User: What is the target, and where does the nanobody sit on it?

Target: MEHGKEQRSEELIESNLENYEHLDDVKEMLIEMFLKHEQDQIIFICIGTDQSTGDSFGPFVGKYLTESEFSFPVYGTIEHPVDALNLKQVLEMVKIKYDNPIIVAIDASVANERHIGKIFFKQGALRPGKYAMKILPLVGDYHLSAVVNVRDSIIRLKKLHETRLHFILQLSLKVASLILEANYLAKTINDK

Starting nanobody: QVQLQESGGGLVQAGGSLRLSCAASRSIDILFIMNWYRQPPGMQRELVATIFRRGSILYADSVKGRFTISRDRARNTVYLQMNSLKPEDTGVYYCNAYQLLRGGGSILEYWGQGTQVTVSS

Predicted complex (target, then binder):
Amino acid sequence: MEHGKEQRSEELIESNLENYEHLDDVKEMLIEMFLKHEQDQIIFICIGTDQSTGDSFGPFVGKYLTESEFSFPVYGTIEHPVDALNLKQVLEMVKIKYDNPIIVAIDASVANERHIGKIFFKQGALRPGKYAMKILPLVGDYHLSAVVNVRDSIIRLKKLHETRLHFILQLSLKVASLILEANYLAKTINDK
Amino acid sequence: QVQLQESGGGLVQAGGSLRLSCAASRSIDILFIMNWYRQPPGMQRELVATIFRRGSILYADSVKGRFTISRDRARNTVYLQMNSLKPEDTGVYYCNAYQLLRGGGSILEYWGQGTQVTVSS
């Protein structure tokens, strides 16, 4: 196994985590969402469980948001996960409990190796889950995904899993920070 | 730093039209939000329209269908086309913009000096 190949992969992941131009684009889109829906109830649904390191991304984002002074409802934490078993029930409950909610779905994703550590925020729903996307309901008016693994490499996935907890903690904290900072800036813009 | 200058205000009869312009002293590509606000006589300033750098647009309910925000990147100018004007639209109209500083931790806010719009019945 070439040391140079592993070193380049780690350098690319670190570059993706610290790509401030891209992160600023994500933050701008989050600010835009908060401003567009100032009069609406925004709900965050963080999808995943702590059954594997990669799948714990969403629950850690939920944990960081709920432990902060974050005034929007958050579903999906380490303690109370939203996963394939209860997602439909949580979606039904949210749509009954809140009048015309704007749902932001947060989930881990898989992609080409060059994208590991990238964060994507888009208007529109996502189909959650690494392998069950086509079976589970579409979730959200907006979605945030973070690339935690490669799509099609079981052997490389196992090697990546061996070092992943620190990476997942970095990535989930970065996502929570983007959301918190965007909310703060949106409030600053509105409170004139 | 960016300087914003409004123009196009004036006196107009109800039902008429005006086009406001907001010229920026530098490229508007660095501004992630550009807004039009208005301050009616004796009232608080209120948001009228927003255009985001990525192209999406918001309008206050009171102006939807009558006002159109647009921009010309080549001229570094944002416009507010105001049609079917009503006396309730009277006020000082302000151009406002925000720049997200590199690294994303803070914003810079810019205001124009305002332009008077008076709609007579």

Advisor: The target is the spore protease YyaC from an unclassified Solibacillus. The site is mostly helical, spanning target residues Tyr20 to Lys36 and Glu181 to Lys192, and it mixes charged and hydrophobic side chains. Every structure and binding effect described here is computed, not measured. Numbering runs sequentially along each chain, without an antibody scheme.

User: What does Phe52Leu do in the binder's CDR2?

Advisor: Phe52 rests against target Glu32 and Leu35. With leucine, predicted affinity decreases sharply. The variant has no reliable pose, so its contacts cannot be read, but the ring may supply a surface that leucine lacks.

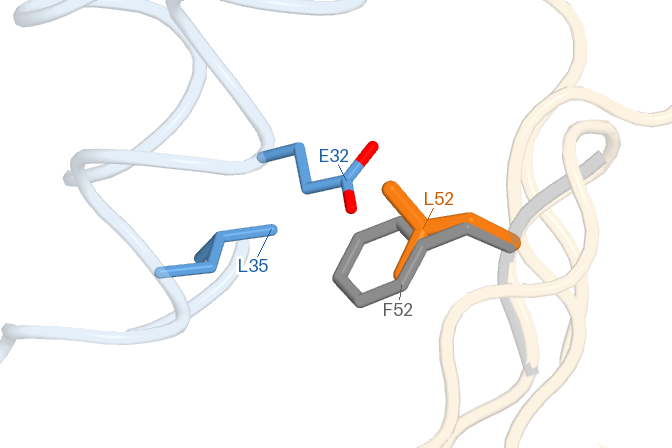
Phe52Leu laid onto the earlier pose near target Glu32 and Leu35, with the old side chain gray, the new one orange and the target's residues blue. Only one of the repeated predictions is pictured each time, with dashes for its possible hydrogen bonds; the text follows the consensus of the predictions, so the two can differ.

User: And Phe52Ala?

Advisor: This removes the same ring from Glu32 and Leu35, and the modelled interface deteriorates greatly. Alanine reaches only Glu32, probably being too short to cover both.

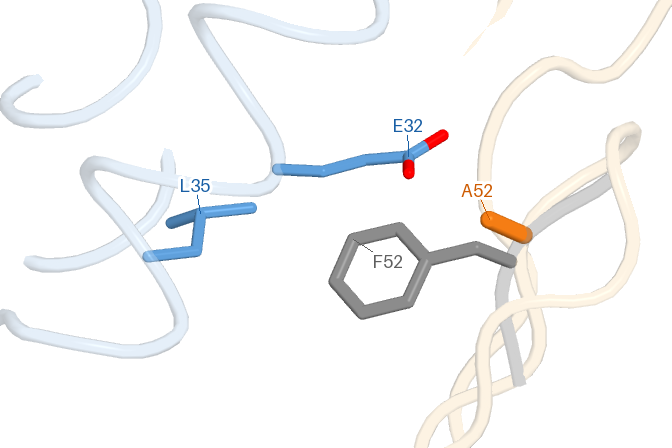
Phe52Ala beside target Glu32 and Leu35.

User: What about Phe52Ile?

Advisor: Replacing the ring over Glu32 and Leu35 with a branched chain is plainly inferior by the score. Isoleucine touches Glu32 alone, and contacts elsewhere are both gained and lost. All three replacements suggest that hydrophobicity is not enough and that a broad, flat ring fits here.

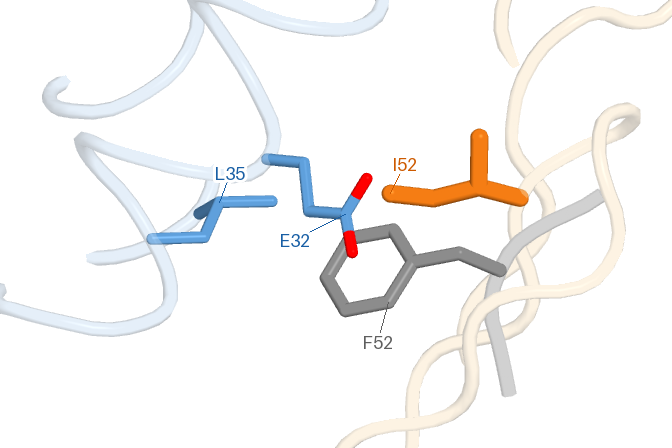
Phe52Ile beside target Glu32 and Leu35.

User: How does Ile33Leu in CDR1 fare?

Advisor: Ile33 only grazes target Leu35 and Ile189. Predicted affinity is essentially unchanged, so the mutation is not kept. Leucine grazes the same pair, which may explain the tie, although binder Arg54 gains a salt bridge to target Asp25.

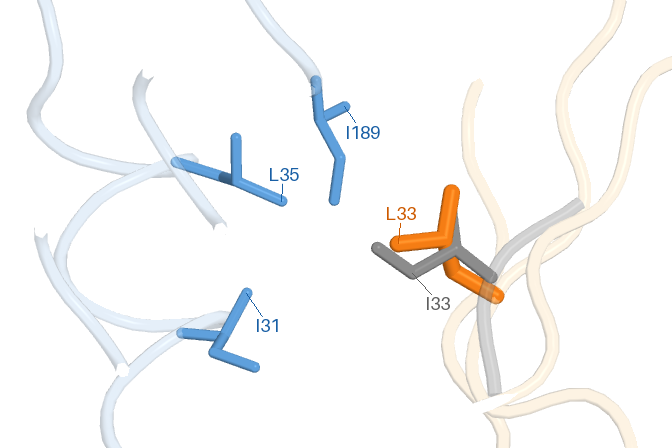
Ile33Leu near target Ile31, Leu35 and Ile189.

User: What happens with Tyr98Trp/Ile107Leu in CDR3?

Advisor: Both original residues lie against target Ile189, and Ile107 also meets Leu185. The pair is about level by the score, leaving the starting sequence as the best design so far. Those contacts persist and Leu107 adds target Thr188, so this hydrophobic patch seems to accept some variation in shape.

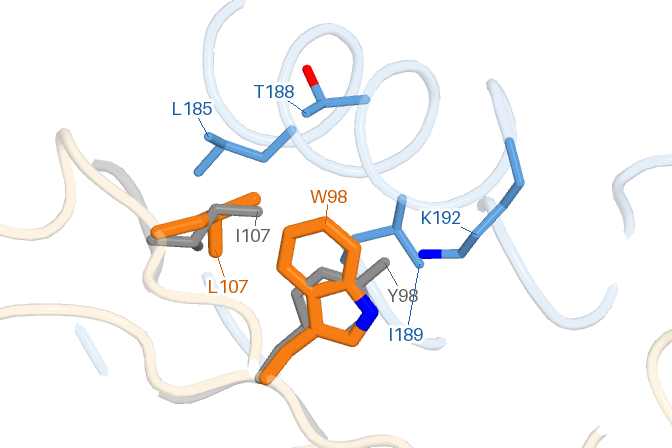
Tyr98Trp/Ile107Leu with target Leu185, Thr188, Ile189 and Lys192.

User: What does Gly103Ala do?

Advisor: Gly103 makes a backbone hydrogen bond to target Asp24. The mutation is predicted to destabilize the complex. Alanine merely brushes target Tyr20 and Asp24, and the bond disappears along with the one from binder Gly104 to target Lys27. The loop may need glycine's flexibility to position its backbone.

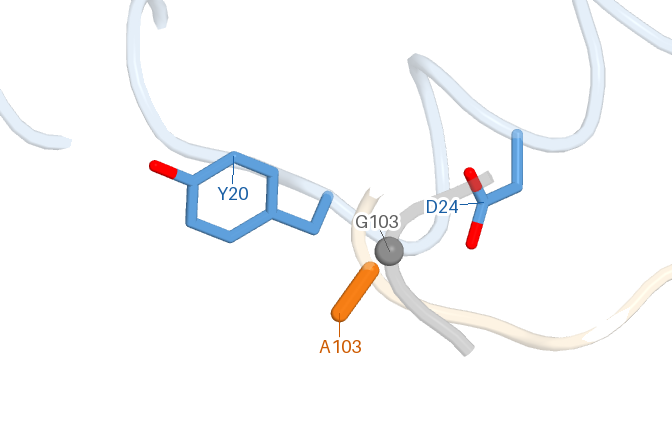
Gly103Ala near target Tyr20 and Asp24.

User: And Phe32Met/Ile57Leu?

Advisor: Binder Phe32 sits against target Glu28 and Ile31, while Ile57 has no lasting target contact. The modelled interface improves, making this the best design so far. Met32 keeps both partners, Leu57 still has no steady contact, and binder Phe52 now also reaches target Lys36. Flexible methionine may settle more easily against the helix, but this trial cannot separate the two mutations.

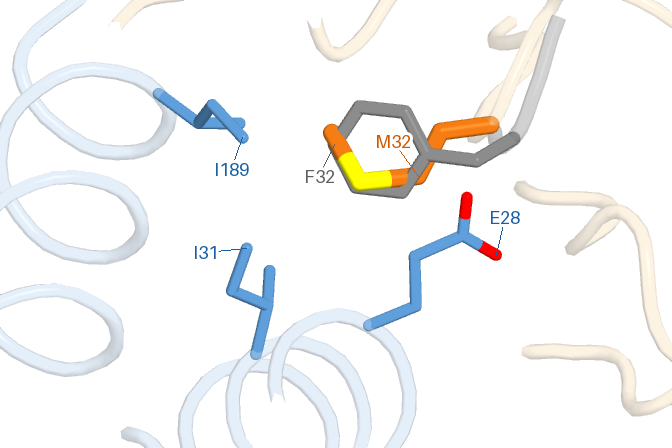
Phe32Met with target Glu28, Ile31 and Ile189.

User: With that pair carried forward, what does Leu100Glu do?

Advisor: Leu100 lies against target Asp24 and Glu28. Predicted affinity hardly moves, and leucine stays. Glu100 forms a salt bridge with target Lys27 but sits near the like charges of Asp24 and Glu181. The pose shifts, adding contacts with target Ile31 and Ile189 while costing some made by binder Phe52 and Gly103. Gains and losses plausibly cancel.

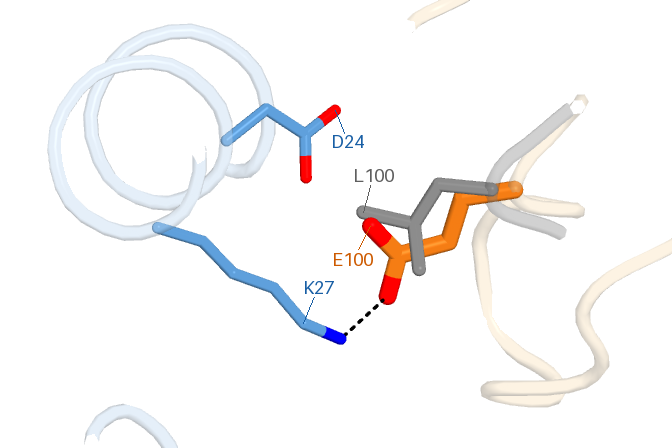
Leu100Glu near target Asp24 and Lys27, with the old binder laid onto the new pose.

User: How about Arg54Asn in CDR2?

Advisor: In this design, Arg54 forms a salt bridge with target Asp25 and leans on Met29. The variant is far inferior by the score, and its placement is uncertain. Short, neutral asparagine presumably offers neither the reach nor the charge that suits this acidic surface.

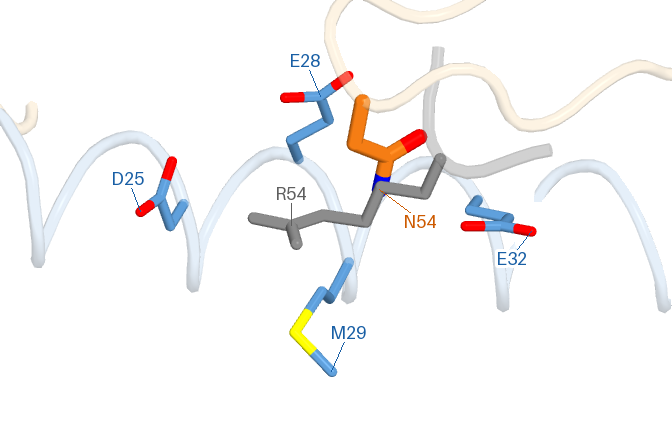
Arg54Asn with target Asp25, Glu28, Met29 and Glu32.

User: And Arg53Lys next door?

Advisor: Arg53 makes a salt bridge with target Glu28. Predicted affinity decreases steeply. Yet lysine keeps the bridge, and the binder gains packing on target Leu35 and Lys27, so the contacts do not explain the result. Arginine's broad, hydrogen-bonding tip may matter.

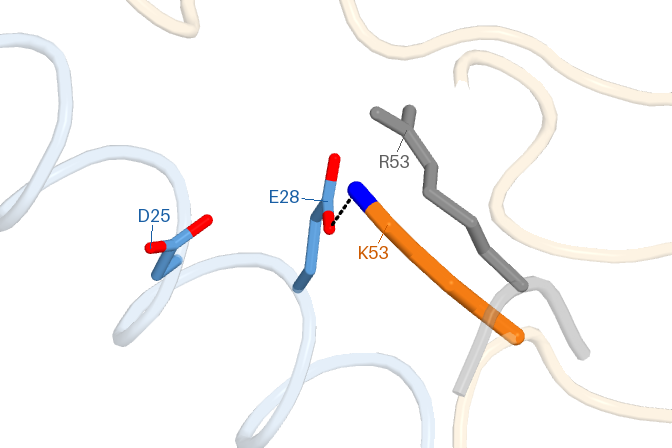
Arg53Lys near target Asp25 and Glu28.

User: What does Ile33Leu do now that Met32 and Leu57 are present?

Advisor: Here Ile33 lightly touches target Ile31, Leu35 and Ile189. The mutation is predicted to stabilize the complex and joins the best design so far. Leu33 only skims Leu35 and Ile189, while binder Leu100 gains contact with target Lys27. Since the same mutation is neutral in the starting design, its benefit is probably indirect and depends on the surrounding sequence.

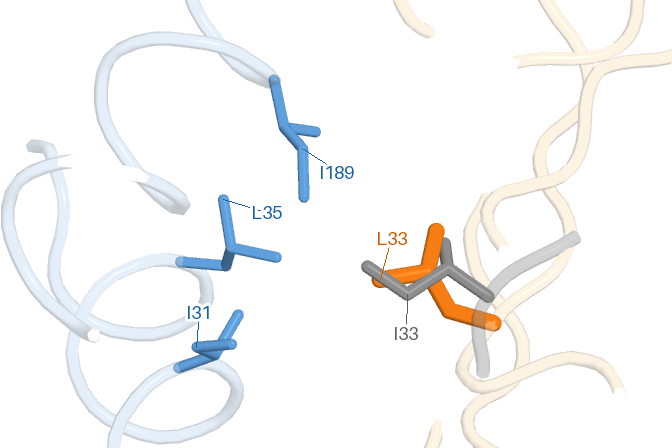
Ile33Leu beside target Ile31, Leu35 and Ile189.

User: What comes of Gly103Pro?

Advisor: Gly103 still bonds through its backbone to target Asp24. With proline, the modelled interface deteriorates. Pro103 meets target Tyr20 and other contacts appear, but the hydrogen bond is lost, as is Leu100's contact with Lys27. Like alanine, proline may restrict a backbone that needs freedom.

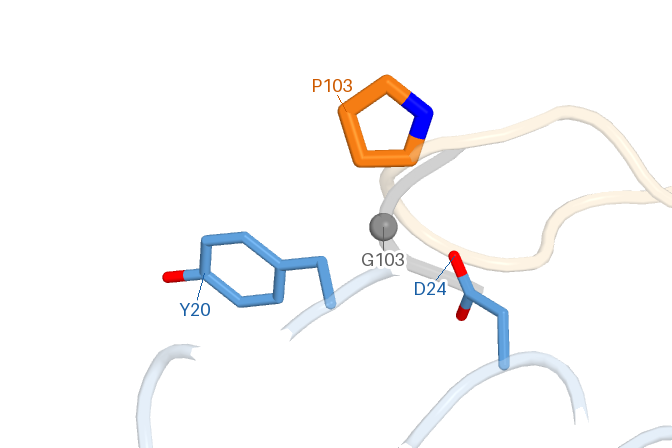
Gly103Pro near target Tyr20 and Asp24.

User: What about Ile107Leu alone?

Advisor: Ile107 covers target Leu185 and Ile189. Predicted affinity stays about the same, and isoleucine is retained. Leucine covers both too, although Leu100 loses contact with Lys27. Either isomer appears to suit the patch.

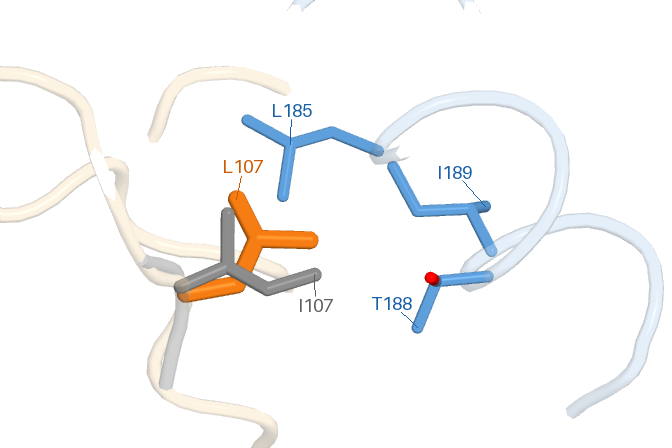
Ile107Leu with target Leu185, Thr188 and Ile189.

User: How does Met32Tyr fare?

Advisor: Binder Met32 rests on target Glu28 and Ile31. Tyrosine is predicted to destabilize the complex severely. It keeps those partners and hydrogen bonds to the target backbone at Asp24 and Glu28, but the pose shifts. Contacts form with target Ile189 and Lys192, while binder Phe52 loses Leu35, Leu100 loses Glu28, and Gly103 loses its bond to Asp24. The long, rigid side chain probably pushes the binder out of place.

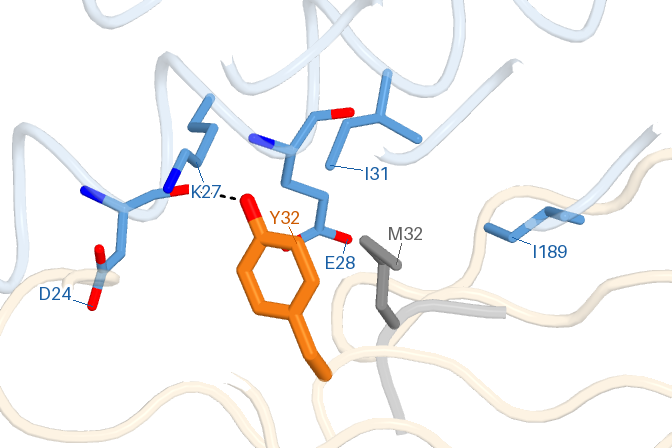
Met32Tyr among target Asp24, Lys27, Glu28, Ile31 and Ile189.

User: And Glu109Lys in CDR3?

Advisor: Glu109 forms a salt bridge with target Lys192. Reversing the charge leaves the modelled interface about as good as before, and glutamate stays. Lys109 scarcely touches Lys192, suggesting that this bridge to the target's terminal residue contributes little.

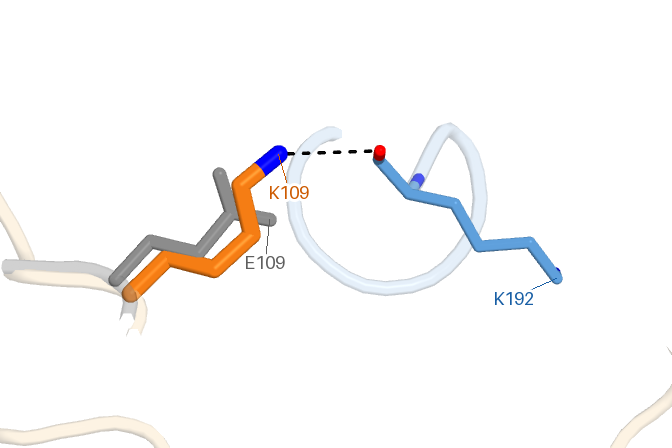
Glu109Lys beside target Lys192.

User: What does Met32Phe/Leu101Pro do?

Advisor: Met32 contacts target Glu28 and Ile31, while Leu101 just brushes Asp24. There is a large decrease in predicted affinity. The new residues keep those contacts, but Gly104 loses its backbone bond to target Lys27. Proline may distort CDR3, though the return to phenylalanine could also contribute.

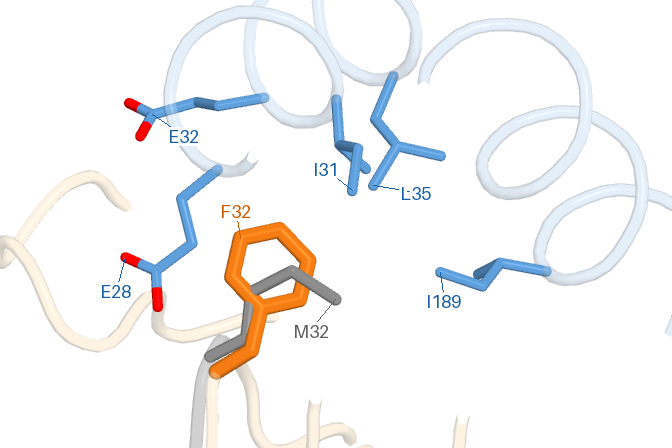
Met32Phe with target Glu28, Ile31, Glu32, Leu35 and Ile189.

User: What about Arg53Asp/Tyr98Arg?

Advisor: Arg53 pairs with target Glu28, and Tyr98 lies on Ile189. By the score, the variant is far inferior. The pose shifts, Asp53 faces the like charge of Glu28, and Arg98 brings a charge against hydrophobic Ile189. Either mismatch could be responsible.

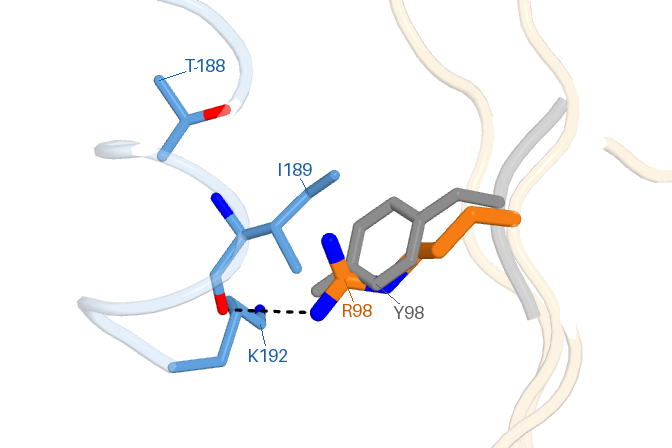
Tyr98Arg near target Thr188, Ile189 and Lys192.

User: And Ser56Glu in CDR2?

Advisor: Ser56 hydrogen bonds to target Glu32. The modelled interface deteriorates sharply. Glu56 gains a salt bridge to target Lys36 but puts a negative charge beside Glu32. Repulsion and the lost hydrogen bond likely outweigh the new bridge.

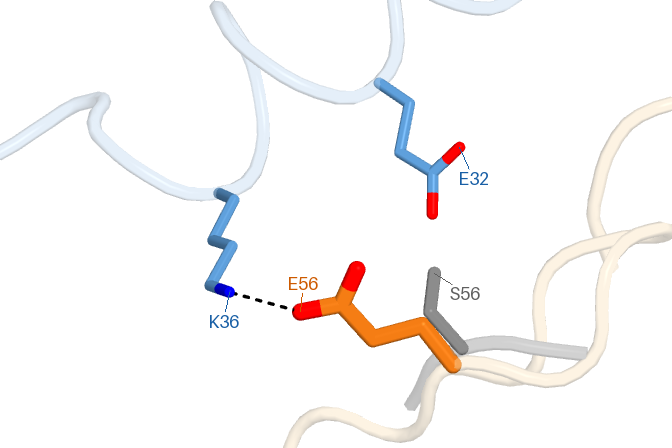
Ser56Glu with target Glu32 and Lys36.

User: Which design is best overall?

Advisor: It carries Phe32Met/Ile33Leu/Ile57Leu. It is far superior to the start by the score, and its interface is predicted with confidence.

Final nanobody: QVQLQESGGGLVQAGGSLRLSCAASRSIDILMLMNWYRQPPGMQRELVATIFRRGSLLYADSVKGRFTISRDRARNTVYLQMNSLKPEDTGVYYCNAYQLLRGGGSILEYWGQGTQVTVSS

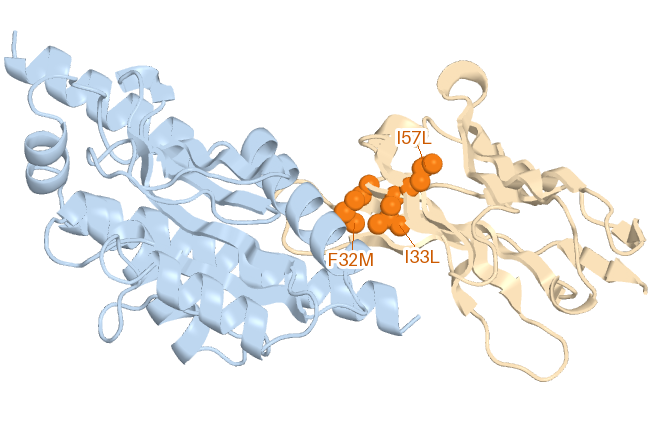
The whole final complex, with the target pale blue, the binder pale orange and the side chains that differ from the start as orange spheres.

User: What does this target want from a binder?

Advisor: The predictions favor a CDR2 that complements the acidic helix: an aromatic Phe52 over target Glu32, Leu35 and Lys36, Arg53 paired with Glu28, Arg54 along Met29, and a small, polar Ser56 bonded to Glu32. Even lysine does not stand in for Arg53. In CDR1 they favor Met32 and Leu33, together with Leu57 in CDR2, though the separate contributions of Met32 and Leu57 are unresolved.

In CDR3, they favor glycine at position 103, with backbone bonds from Gly103 and Gly104 to target Asp24 and Lys27, and hydrophobic side chains at 98 and 107 over the Leu185 and Ile189 patch. Positions 100 and 109 tolerate the charge changes tried.

They disfavor smaller side chains at binder position 52, tyrosine at 32, acidic residues facing target Glu28 or Glu32, and a stiffer CDR3 tip. An added hydrogen bond or salt bridge need not raise predicted affinity if it brings like charges together or displaces existing contacts.